A tryptophan on a helix lies at the center of the site considered here, with hydrophobic residues beside it and an arginine-bearing strand nearby. The target is a BED-type domain-containing protein from Streptomyces, possibly a single domain of it, and the binder is a nanobody (VHH).

Target sequence: MLQINTSRVSRWDQHGREHVVQVQRKGAQRTIRCDTCGWRKGAQFLPWLKAEEHLAEAHQATVDPSQT

Starting nanobody: EVQLVESGGRLVRTGGSLRLSCAASGRTDGELAMGWFRQAPGKEREVVAAIIWSDGIIWHADFVKGRFTISRDNAKNTVYLQMNSLKPEDTAVYYCAAYVEGRDGNAYHYWGQGTQVTVSS

Backbone model:
């Protein structure tokens, strides 16, 4: 049975704008998709890392303000 | 609210072995992945190995070439990095890292304080 796990990576740029990458797993496959620019990629290894890298590179969205 | 505490870094000779440990504490019920990064002076931090928590998928970077093995103890929310056949180029600060889903659904990235590994020739 395919299990679909969803999570997201939200980070904020220096202007306070939120950028979100959706992370979805279907069985052994993980797909990431950026809500800001429509960028998509299959990411079987550490999709959360790949999502963070995209947000930083494409949108300068590195601020993670809600960890504590 | 996740704290990561690494241990085990020390000086070893080329060809030696070392085991790093990382314990996660605090709220860990949303763990997505846990693993190891390293950073040598003047270099960018790089991923070494990771475990995806939900399905146990393990990944190791090509530069470790089967020399390093990541493992976990599910009962203790702990990961280990067994480092064999160490080379001087493995000298770095090794950081434990985790991605944890918060109550808001966001995947947060947590880092430990780092543990120094030094490999002498």
């Amino acid at each position: 049975m395919l299990q679909i796990n969803t999570s997201r990576v939200s980070r904020w740029d220096q202007h306070g704008r939120e950028h979100v990458v959706q992370v979805q797993r279907k069985g052994a496959q993980r797909t990431i998709r950026c809500d800001t620019c429509g960028w998509r990629k299959g990411a079987q290894f550490l999709p959360w890392l790949k999502a963070e890298e995209h947000l930083a590179e494409a949108h300068q969205a590195t601020v993670d303000p809600s960890q504590t | 609210e996740v704290q990561l505490v690494e241990s085990g870094g020390r000086l070893v000779r080329t060809g030696g072995s070392l085991r790093l440990s990382c314990a996660a504490s605090g709220r860990t019920d949303g763990e997505l992945a846990m693993g190891w990064f390293r950073q040598a002076p003047g270099k960018e931090r790089e991923v070494v190995a990771a475990i995806i928590w939900s399905d146990g998928i393990i990944w190791h970077a090509d530069f470790v070439k089967g020399r390093f093995t990541i493992s976990r103890d599910n009962a203790k929310n702990t990961v280990y990095l067994q480092m064999n056949s160490l080379k001087p180029e493995d000298t770095a600060v090794y950081y434990c890292a985790a991605y944890v889903e918060g109550r808001d659904g966001n995947a947060y990235h947590y880092w430990g304080q780092g543990t120094q590994v030094t490999v002498s020739s």

All structures and outcomes below are computed predictions, untested by experiment. Residues are numbered sequentially along each chain, not by an antibody scheme.

At the start, all three binding loops meet target Trp48: CDR1 through Leu32 and Ala33, CDR2 through Ile52, and CDR3 through Tyr99 and Ala107. CDR2 also covers target Phe45 and Leu46, the framework touches target Leu49, and CDR3 hydrogen-bonds to the target strand from Arg8 to Arg11. Each trial mutates the best nanobody so far, called the parent, and is compared with it.

## Trial 1: Y110K

Scoring Y110K suggests essentially unchanged binding to the target. Neither tyrosine nor lysine makes a lasting contact from this CDR3 position, which probably explains the tolerance. Neighboring Tyr108 and His109 lose some contacts, while binder Ser54 gains a hydrogen bond to target Arg30. The starting design remains the parent.

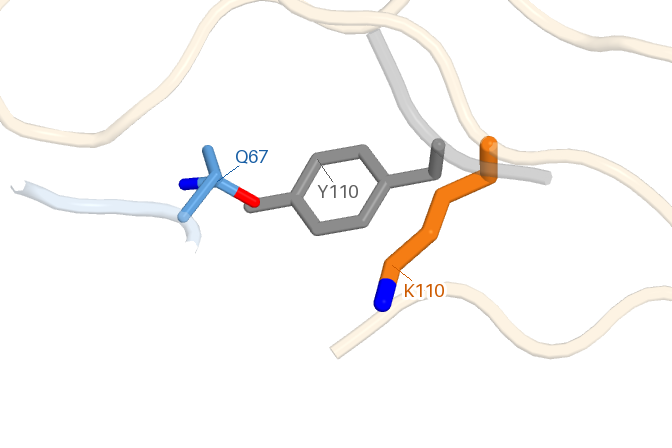
Y110K near target Gln67, with the old side chain in gray, the new one in orange and the target in blue. Dashes in these pictures mark polar contacts in a single prediction; some don't hold up in repeat predictions, and the text doesn't count them.

## Trial 2: A107E/Y110Q

With A107E/Y110Q, the binder is expected to bind far less tightly, and it cannot be placed reliably on the target. In the parent, Ala107 rests against target Trp48 while its backbone bonds to target Arg8 and Arg11. Since position 110 has already tolerated a change, the likelier cause is a long, charged glutamate forced against the tryptophan ring.

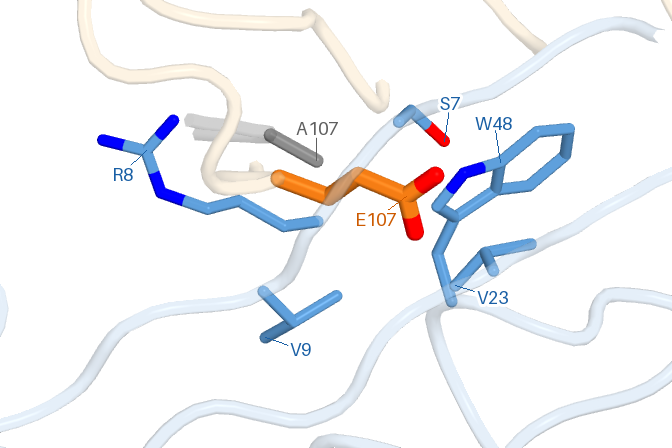
A107E laid onto the parent's pose, with target Arg8, Val9, Val23 and Trp48.

## Trial 3: D55K

Computationally, the binder carrying D55K compares very unfavorably with the parent. Asp55, in CDR2, forms salt bridges with target Arg25 and Arg30, whereas the lysine variant yields no dependable complex. Reversing the charge plausibly turns attraction to these arginines into repulsion.

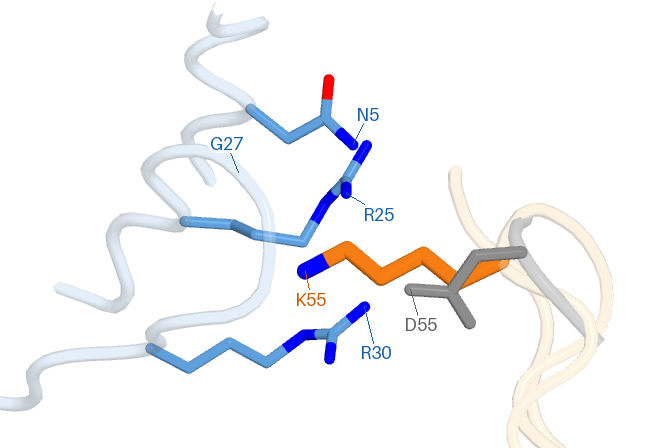
D55K laid onto the parent's pose, with target Arg25 and Arg30.

## Trial 4: A107V/Y108N

Scoring A107V/Y108N suggests better binding to the target. Val107 keeps the backbone hydrogen bonds of alanine, and its branched side chain now lies against target Arg8 as well as Trp48. Where Tyr108 leaned on target Ser66, Asn108 hydrogen-bonds to target Arg11 and Asp64 and touches Gln67. An amide both donates and accepts hydrogen bonds, which suits this oppositely charged pair. Binder Asn106 also gains a bond to target Asp64, and Ser54 one to target Arg30. Neither mutation can be credited alone, and both are carried forward.

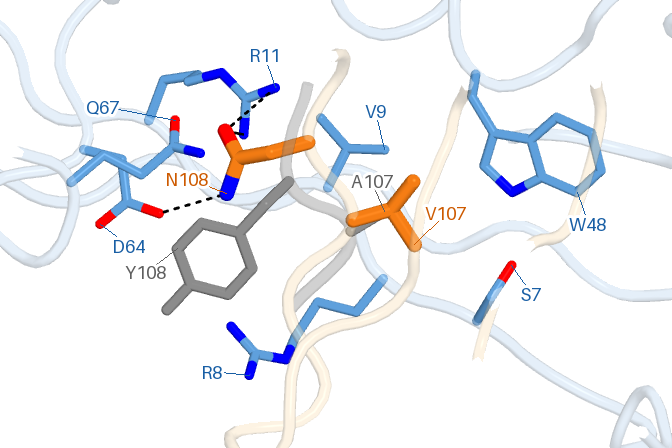
A107V/Y108N among target Arg8, Arg11, Trp48, Asp64 and Gln67.

## Trial 5: S54T/D55A/V107I

With S54T/D55A/V107I, the binder is expected to bind much more weakly. No trustworthy pose emerges, so only the parent's contacts offer clues. Alanine cannot make the salt bridges of Asp55, threonine may disturb the bond from Ser54 to target Arg30, and isoleucine may overfill the space beside target Trp48. These possibilities cannot be separated.

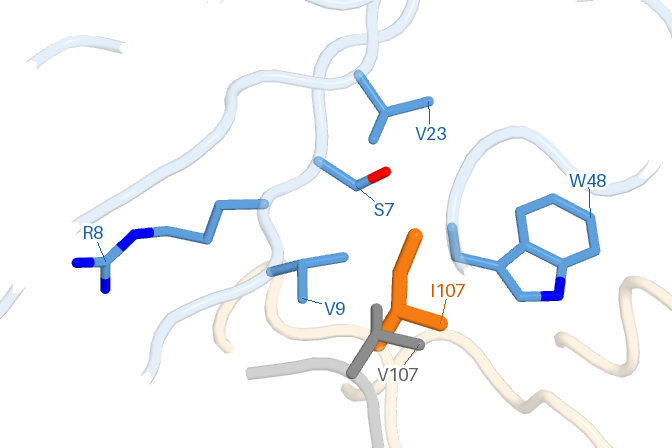
V107I with target Arg8, Val9, Val23 and Trp48.

## Trial 6: N106H

Computationally, the binder carrying N106H binds far less favorably than the parent. Asn106, in CDR3, hydrogen-bonds to the backbone of target Ser10 and to target Arg11 and Asp64. Histidine still touches Ser10 but makes none of these bonds. Its ring probably cannot place donors and acceptors where the compact amide does.

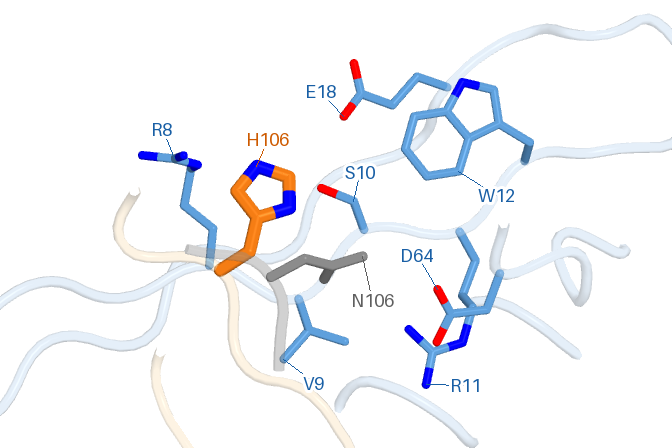
N106H beside target Ser10, Arg11 and Asp64.

## Trial 7: E31D/I57V/N106D

Scoring E31D/I57V/N106D suggests much poorer binding, and the bound arrangement becomes uncertain. Binder Glu31 and Ile57 have no persistent contacts in the parent, so suspicion falls on N106D. Aspartate has the shape of asparagine, but it lacks the donor group and would bring a negative charge close to target Asp64.

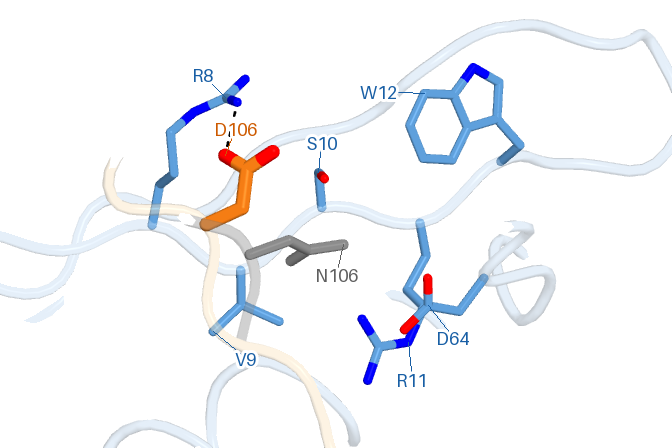
N106D beside target Ser10, Arg11 and Asp64.

## Trial 8: D104Y

With D104Y, the binder is expected to bind less tightly. Asp104, in CDR3, makes a backbone hydrogen bond to target Arg8 but sits near the like charge of target Asp64. Tyrosine removes that charge, yet it holds no stable contact, and binder Tyr99 stops packing against target Glu52. The bulky ring may shift the loop enough to break the backbone bond.

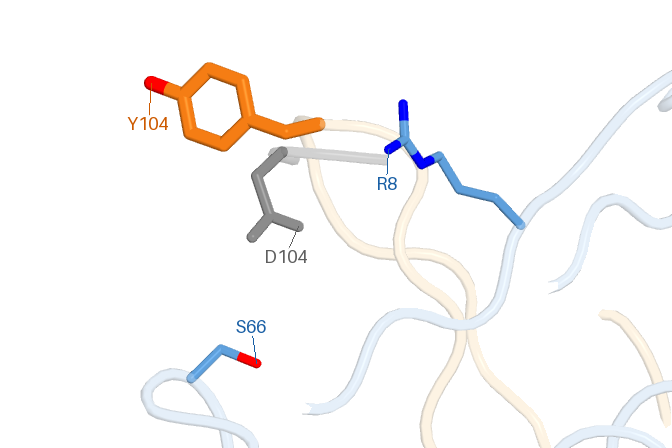
D104Y near target Arg8 and Ser66.

## Trial 9: D104S

Computationally, the binder carrying D104S binds comparably to the parent. Serine keeps the backbone bond to target Arg8, which suggests that this bond matters more than the charge at position 104. Any relief of repulsion may be offset by losses elsewhere, including the bond from Asn106 to target Arg11. Asp104 is retained.

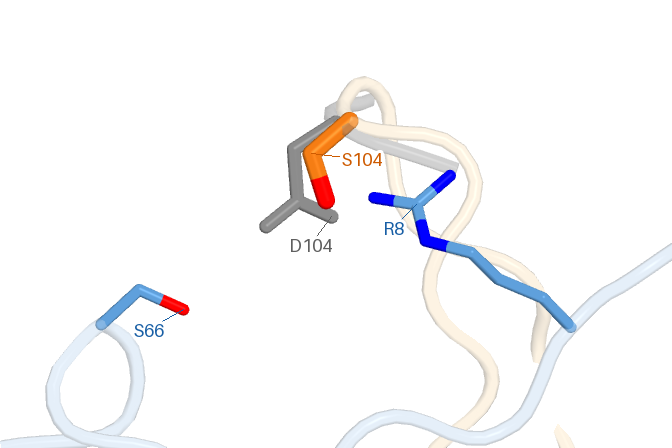
D104S near target Arg8 and Ser66.

## Trial 10: I52N/S54G/Y99F

Scoring I52N/S54G/Y99F suggests little change in binding. Asn52 only grazes target Trp48, where isoleucine packed, and Gly54 gives up the bond to target Arg30. Phe99 loses contact with target Glu52 but still covers Leu46, Trp48 and Leu49. The contacts do not explain why these losses cost so little, and the parent stands.

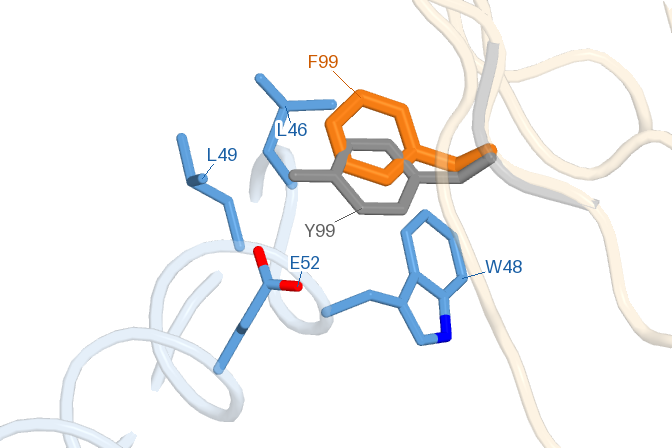
Y99F with target Leu46, Trp48, Leu49 and Glu52.

## Trial 11: S54R/D55Y

With S54R/D55Y, the binder is expected to bind far less tightly, and no convincing complex forms in the model. In the parent, both residues engage target Arg30, and Asp55 also reaches target Arg25. As in trial 3, CDR2 loses an acid and gains a base opposite these arginines, and added bulk may compound the mismatch.

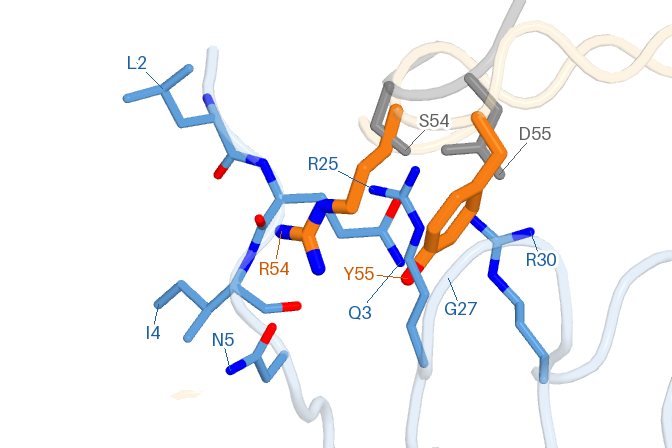
S54R/D55Y laid onto the parent's pose, with target Asn5, Arg25 and Arg30.

## Trial 12: N108D

Computationally, the binder carrying N108D compares unfavorably with the parent. Asp108 finds a hydrogen bond to target Ser66 but loses those that asparagine made to target Arg11 and Asp64. Binder Asn106 loses its bonds to the same pair. Repulsion between the new carboxylate and Asp64 probably unsettles the whole local network.

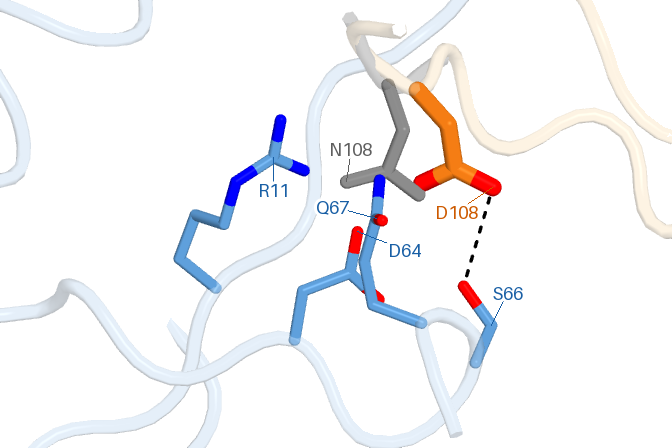
N108D among target Arg11, Asp64, Ser66 and Gln67.

## Trial 13: N106G/H109T

Scoring N106G/H109T suggests much poorer binding to the target. Glycine gives up the hydrogen bonds of Asn106 and only brushes target Arg8. Thr109 bonds to target Glu52, as histidine did, and adds bonds to target Arg11 and Gln67. Given trial 6, the missing asparagine is the likelier cause, and even a new salt bridge from Asp104 to target Arg8 does not compensate.

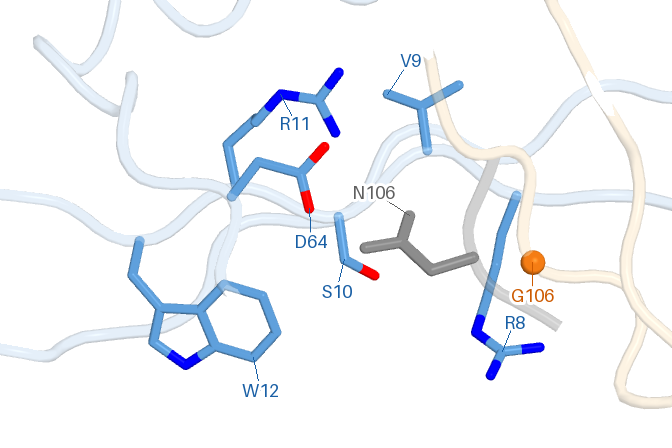
N106G beside target Arg8, Ser10, Arg11 and Asp64.

## Trial 14: L32E/A50S/Y99N

With L32E/A50S/Y99N, the binder is expected to bind much more weakly, and its position on the target is unresolved. The original residues together cover target Phe45, Leu46, Trp48 and Leu49. Charged or polar replacements would shed water to lie on this hydrophobic patch and probably gain little in return, although the share of each mutation is unknown.

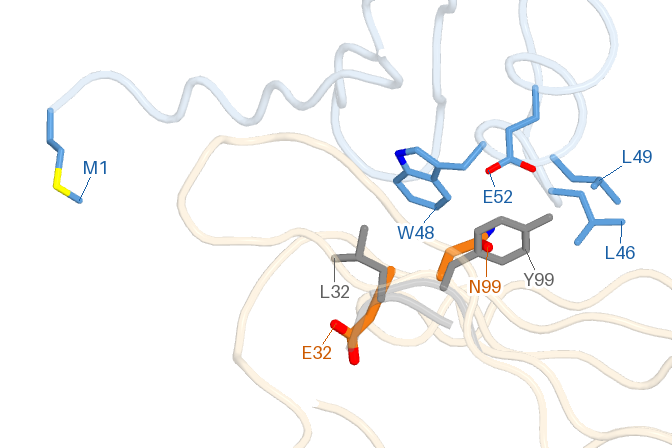
L32E/Y99N with target Leu46, Trp48, Leu49 and Glu52.

## Trial 15: I57A/I58T/Y99F

Computationally, the binder carrying I57A/I58T/Y99F binds more favorably than the parent. Neither CDR2 isoleucine had a lasting contact, but Ala57 now packs against target Phe45 and Thr58 just reaches it. Smaller side chains may let the loop settle closer. Phe99 keeps the hydrophobic contacts of tyrosine without the bond to target Glu52, while binder Ser54 and Asp55 lose their links to target Arg30. No mutation is isolated here, and all three are carried forward.

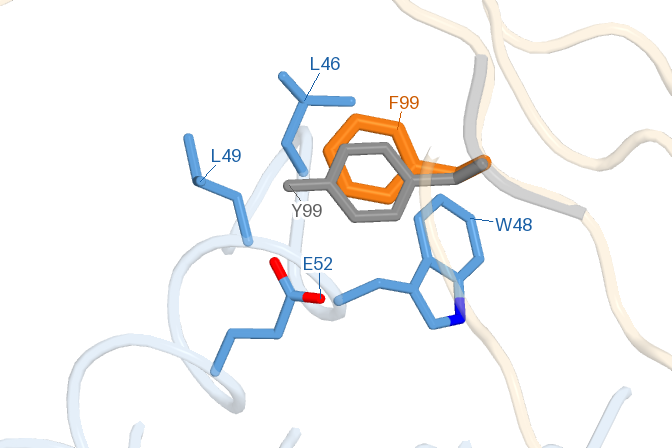
Y99F against target Leu46, Trp48 and Leu49, with Glu52 also shown.

## Trial 16: L32R/V107D/N108G

Scoring L32R/V107D/N108G suggests far poorer binding, with no credible bound structure. Leu32 and Val107 both rest on target Trp48 in the parent, so the mutations would put charges against its ring. Glycine also removes the amide that bonds to target Arg11 and Asp64. Any of these changes could contribute.

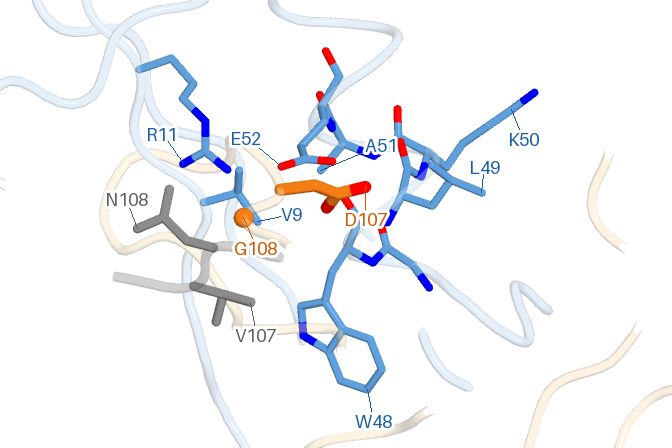
V107D/N108G laid onto the parent's pose, with target Val9, Arg11, Trp48 and Glu52.

## Trial 17: I52N/N106A

With I52N/N106A, the binder is expected to bind far less tightly. Ile52 packs against target Arg30, Phe45 and Trp48 in this parent, whereas asparagine keeps only Phe45 and adds a bond to the backbone of target Gln44. Ala106 loses the bonds to target Ser10 and Asp64, and binder Val107 and Asn108 lose theirs to target Arg11. I52N was tolerated in trial 10, albeit in another setting, so N106A is the stronger suspect.

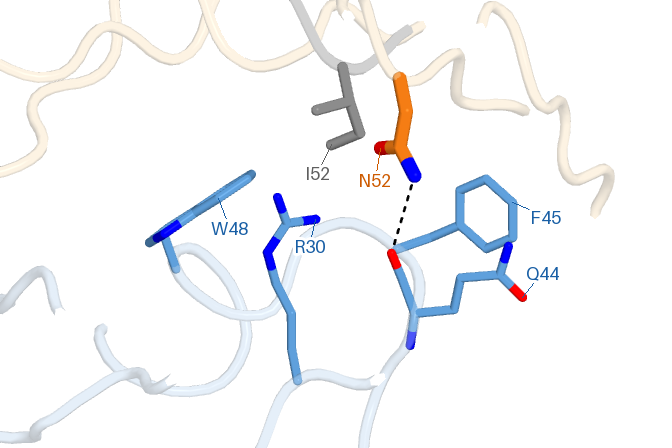
I52N among target Arg30, Gln44, Phe45 and Trp48.

## Trial 18: E101M/N106A/H109S

Computationally, the binder carrying E101M/N106A/H109S compares very unfavorably with the parent. Met101 reaches target Ile4, whereas glutamate hardly met the target, and Ser109 bonds to target Arg11, Glu52 and Gln67. Ala106, however, exchanges the hydrogen bonds of asparagine for packing against target Arg8, and CDR2 loses some hydrophobic contact. The loss of Asn106 again offers the simplest explanation.

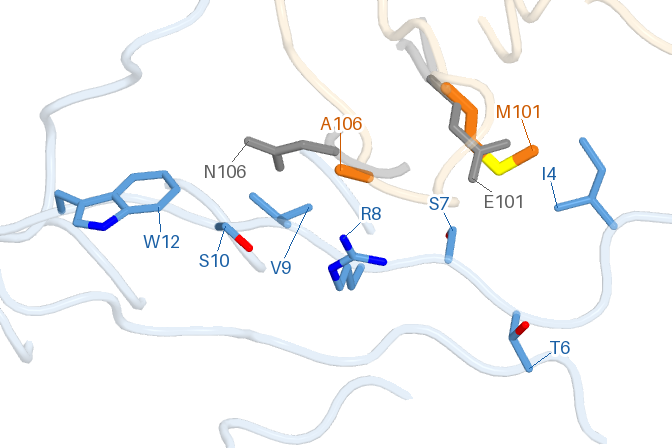
E101M/N106A with target Ile4, Arg8 and Ser10.

## Trial 19: H109S

Scoring H109S suggests better binding to the target. His109 lies against target Glu52 and hydrogen-bonds to it, while serine engages that glutamate through both its side chain and its backbone. Binder Ala33 also regains contact with target Trp48. The smaller residue may allow a closer approach, and it is carried forward. Its benefit alone implies that the other mutations account for the decline in trial 18.

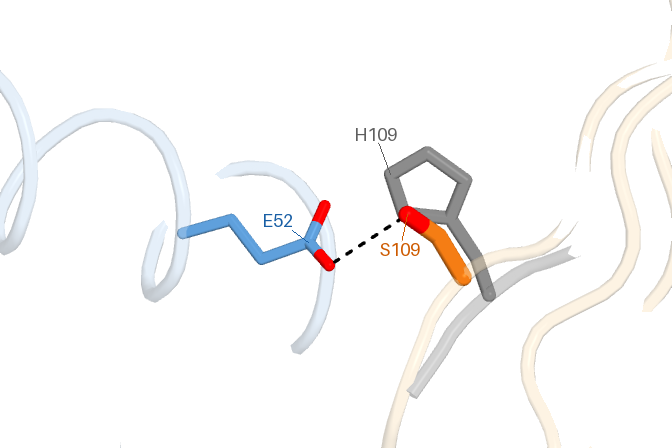
H109S beside target Glu52.

## The resulting design

The best design carries I57A/I58T/Y99F/A107V/Y108N/H109S. It is predicted to bind far better than the starting nanobody, and its interface is modelled with confidence.

Final nanobody: EVQLVESGGRLVRTGGSLRLSCAASGRTDGELAMGWFRQAPGKEREVVAAIIWSDGATWHADFVKGRFTISRDNAKNTVYLQMNSLKPEDTAVYYCAAFVEGRDGNVNSYWGQGTQVTVSS

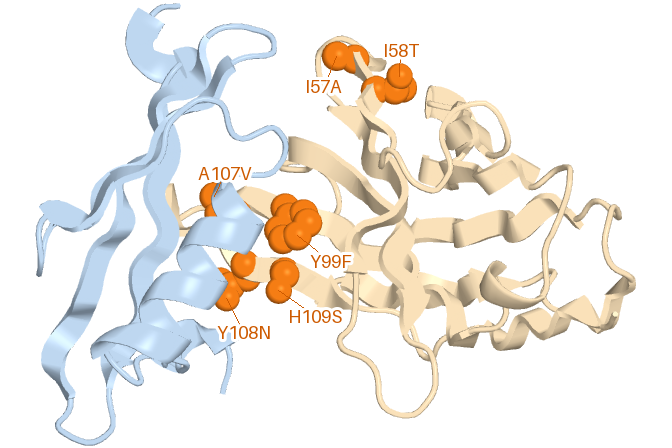
The whole final complex, with the target in pale blue, the binder in pale orange and the side chains that differ from the start as orange spheres.

## What the target asks of a binder

The predictions favor a nonpolar cover for target Phe45, Leu46, Trp48 and Leu49. Binder Leu32, Ala33, Ile52, Phe99 and Val107 surround the tryptophan, and Phe37, Ala50, Ala57 and Trp59 extend over its neighbors. The ring at position 99 appears not to need a hydroxyl.

Beside this patch, they favor small, neutral, polar side chains in CDR3: Asn106 for target Ser10 and Asp64, Asn108 for target Asp64, and Ser109 for target Glu52. Asn106 has the strongest support, since every variant lacking it is predicted to bind far more weakly. Positions 104 and 107 are best served by compact residues that preserve their backbone bonds to target Arg8.

The predictions disfavor charges against target Trp48, acids at binder positions 106 and 108, and a bulky ring at 104. They also favor keeping Asp55, although its salt bridges do not persist in the final model, and avoiding positive charge in the part of CDR2 that faces target Arg25 and Arg30.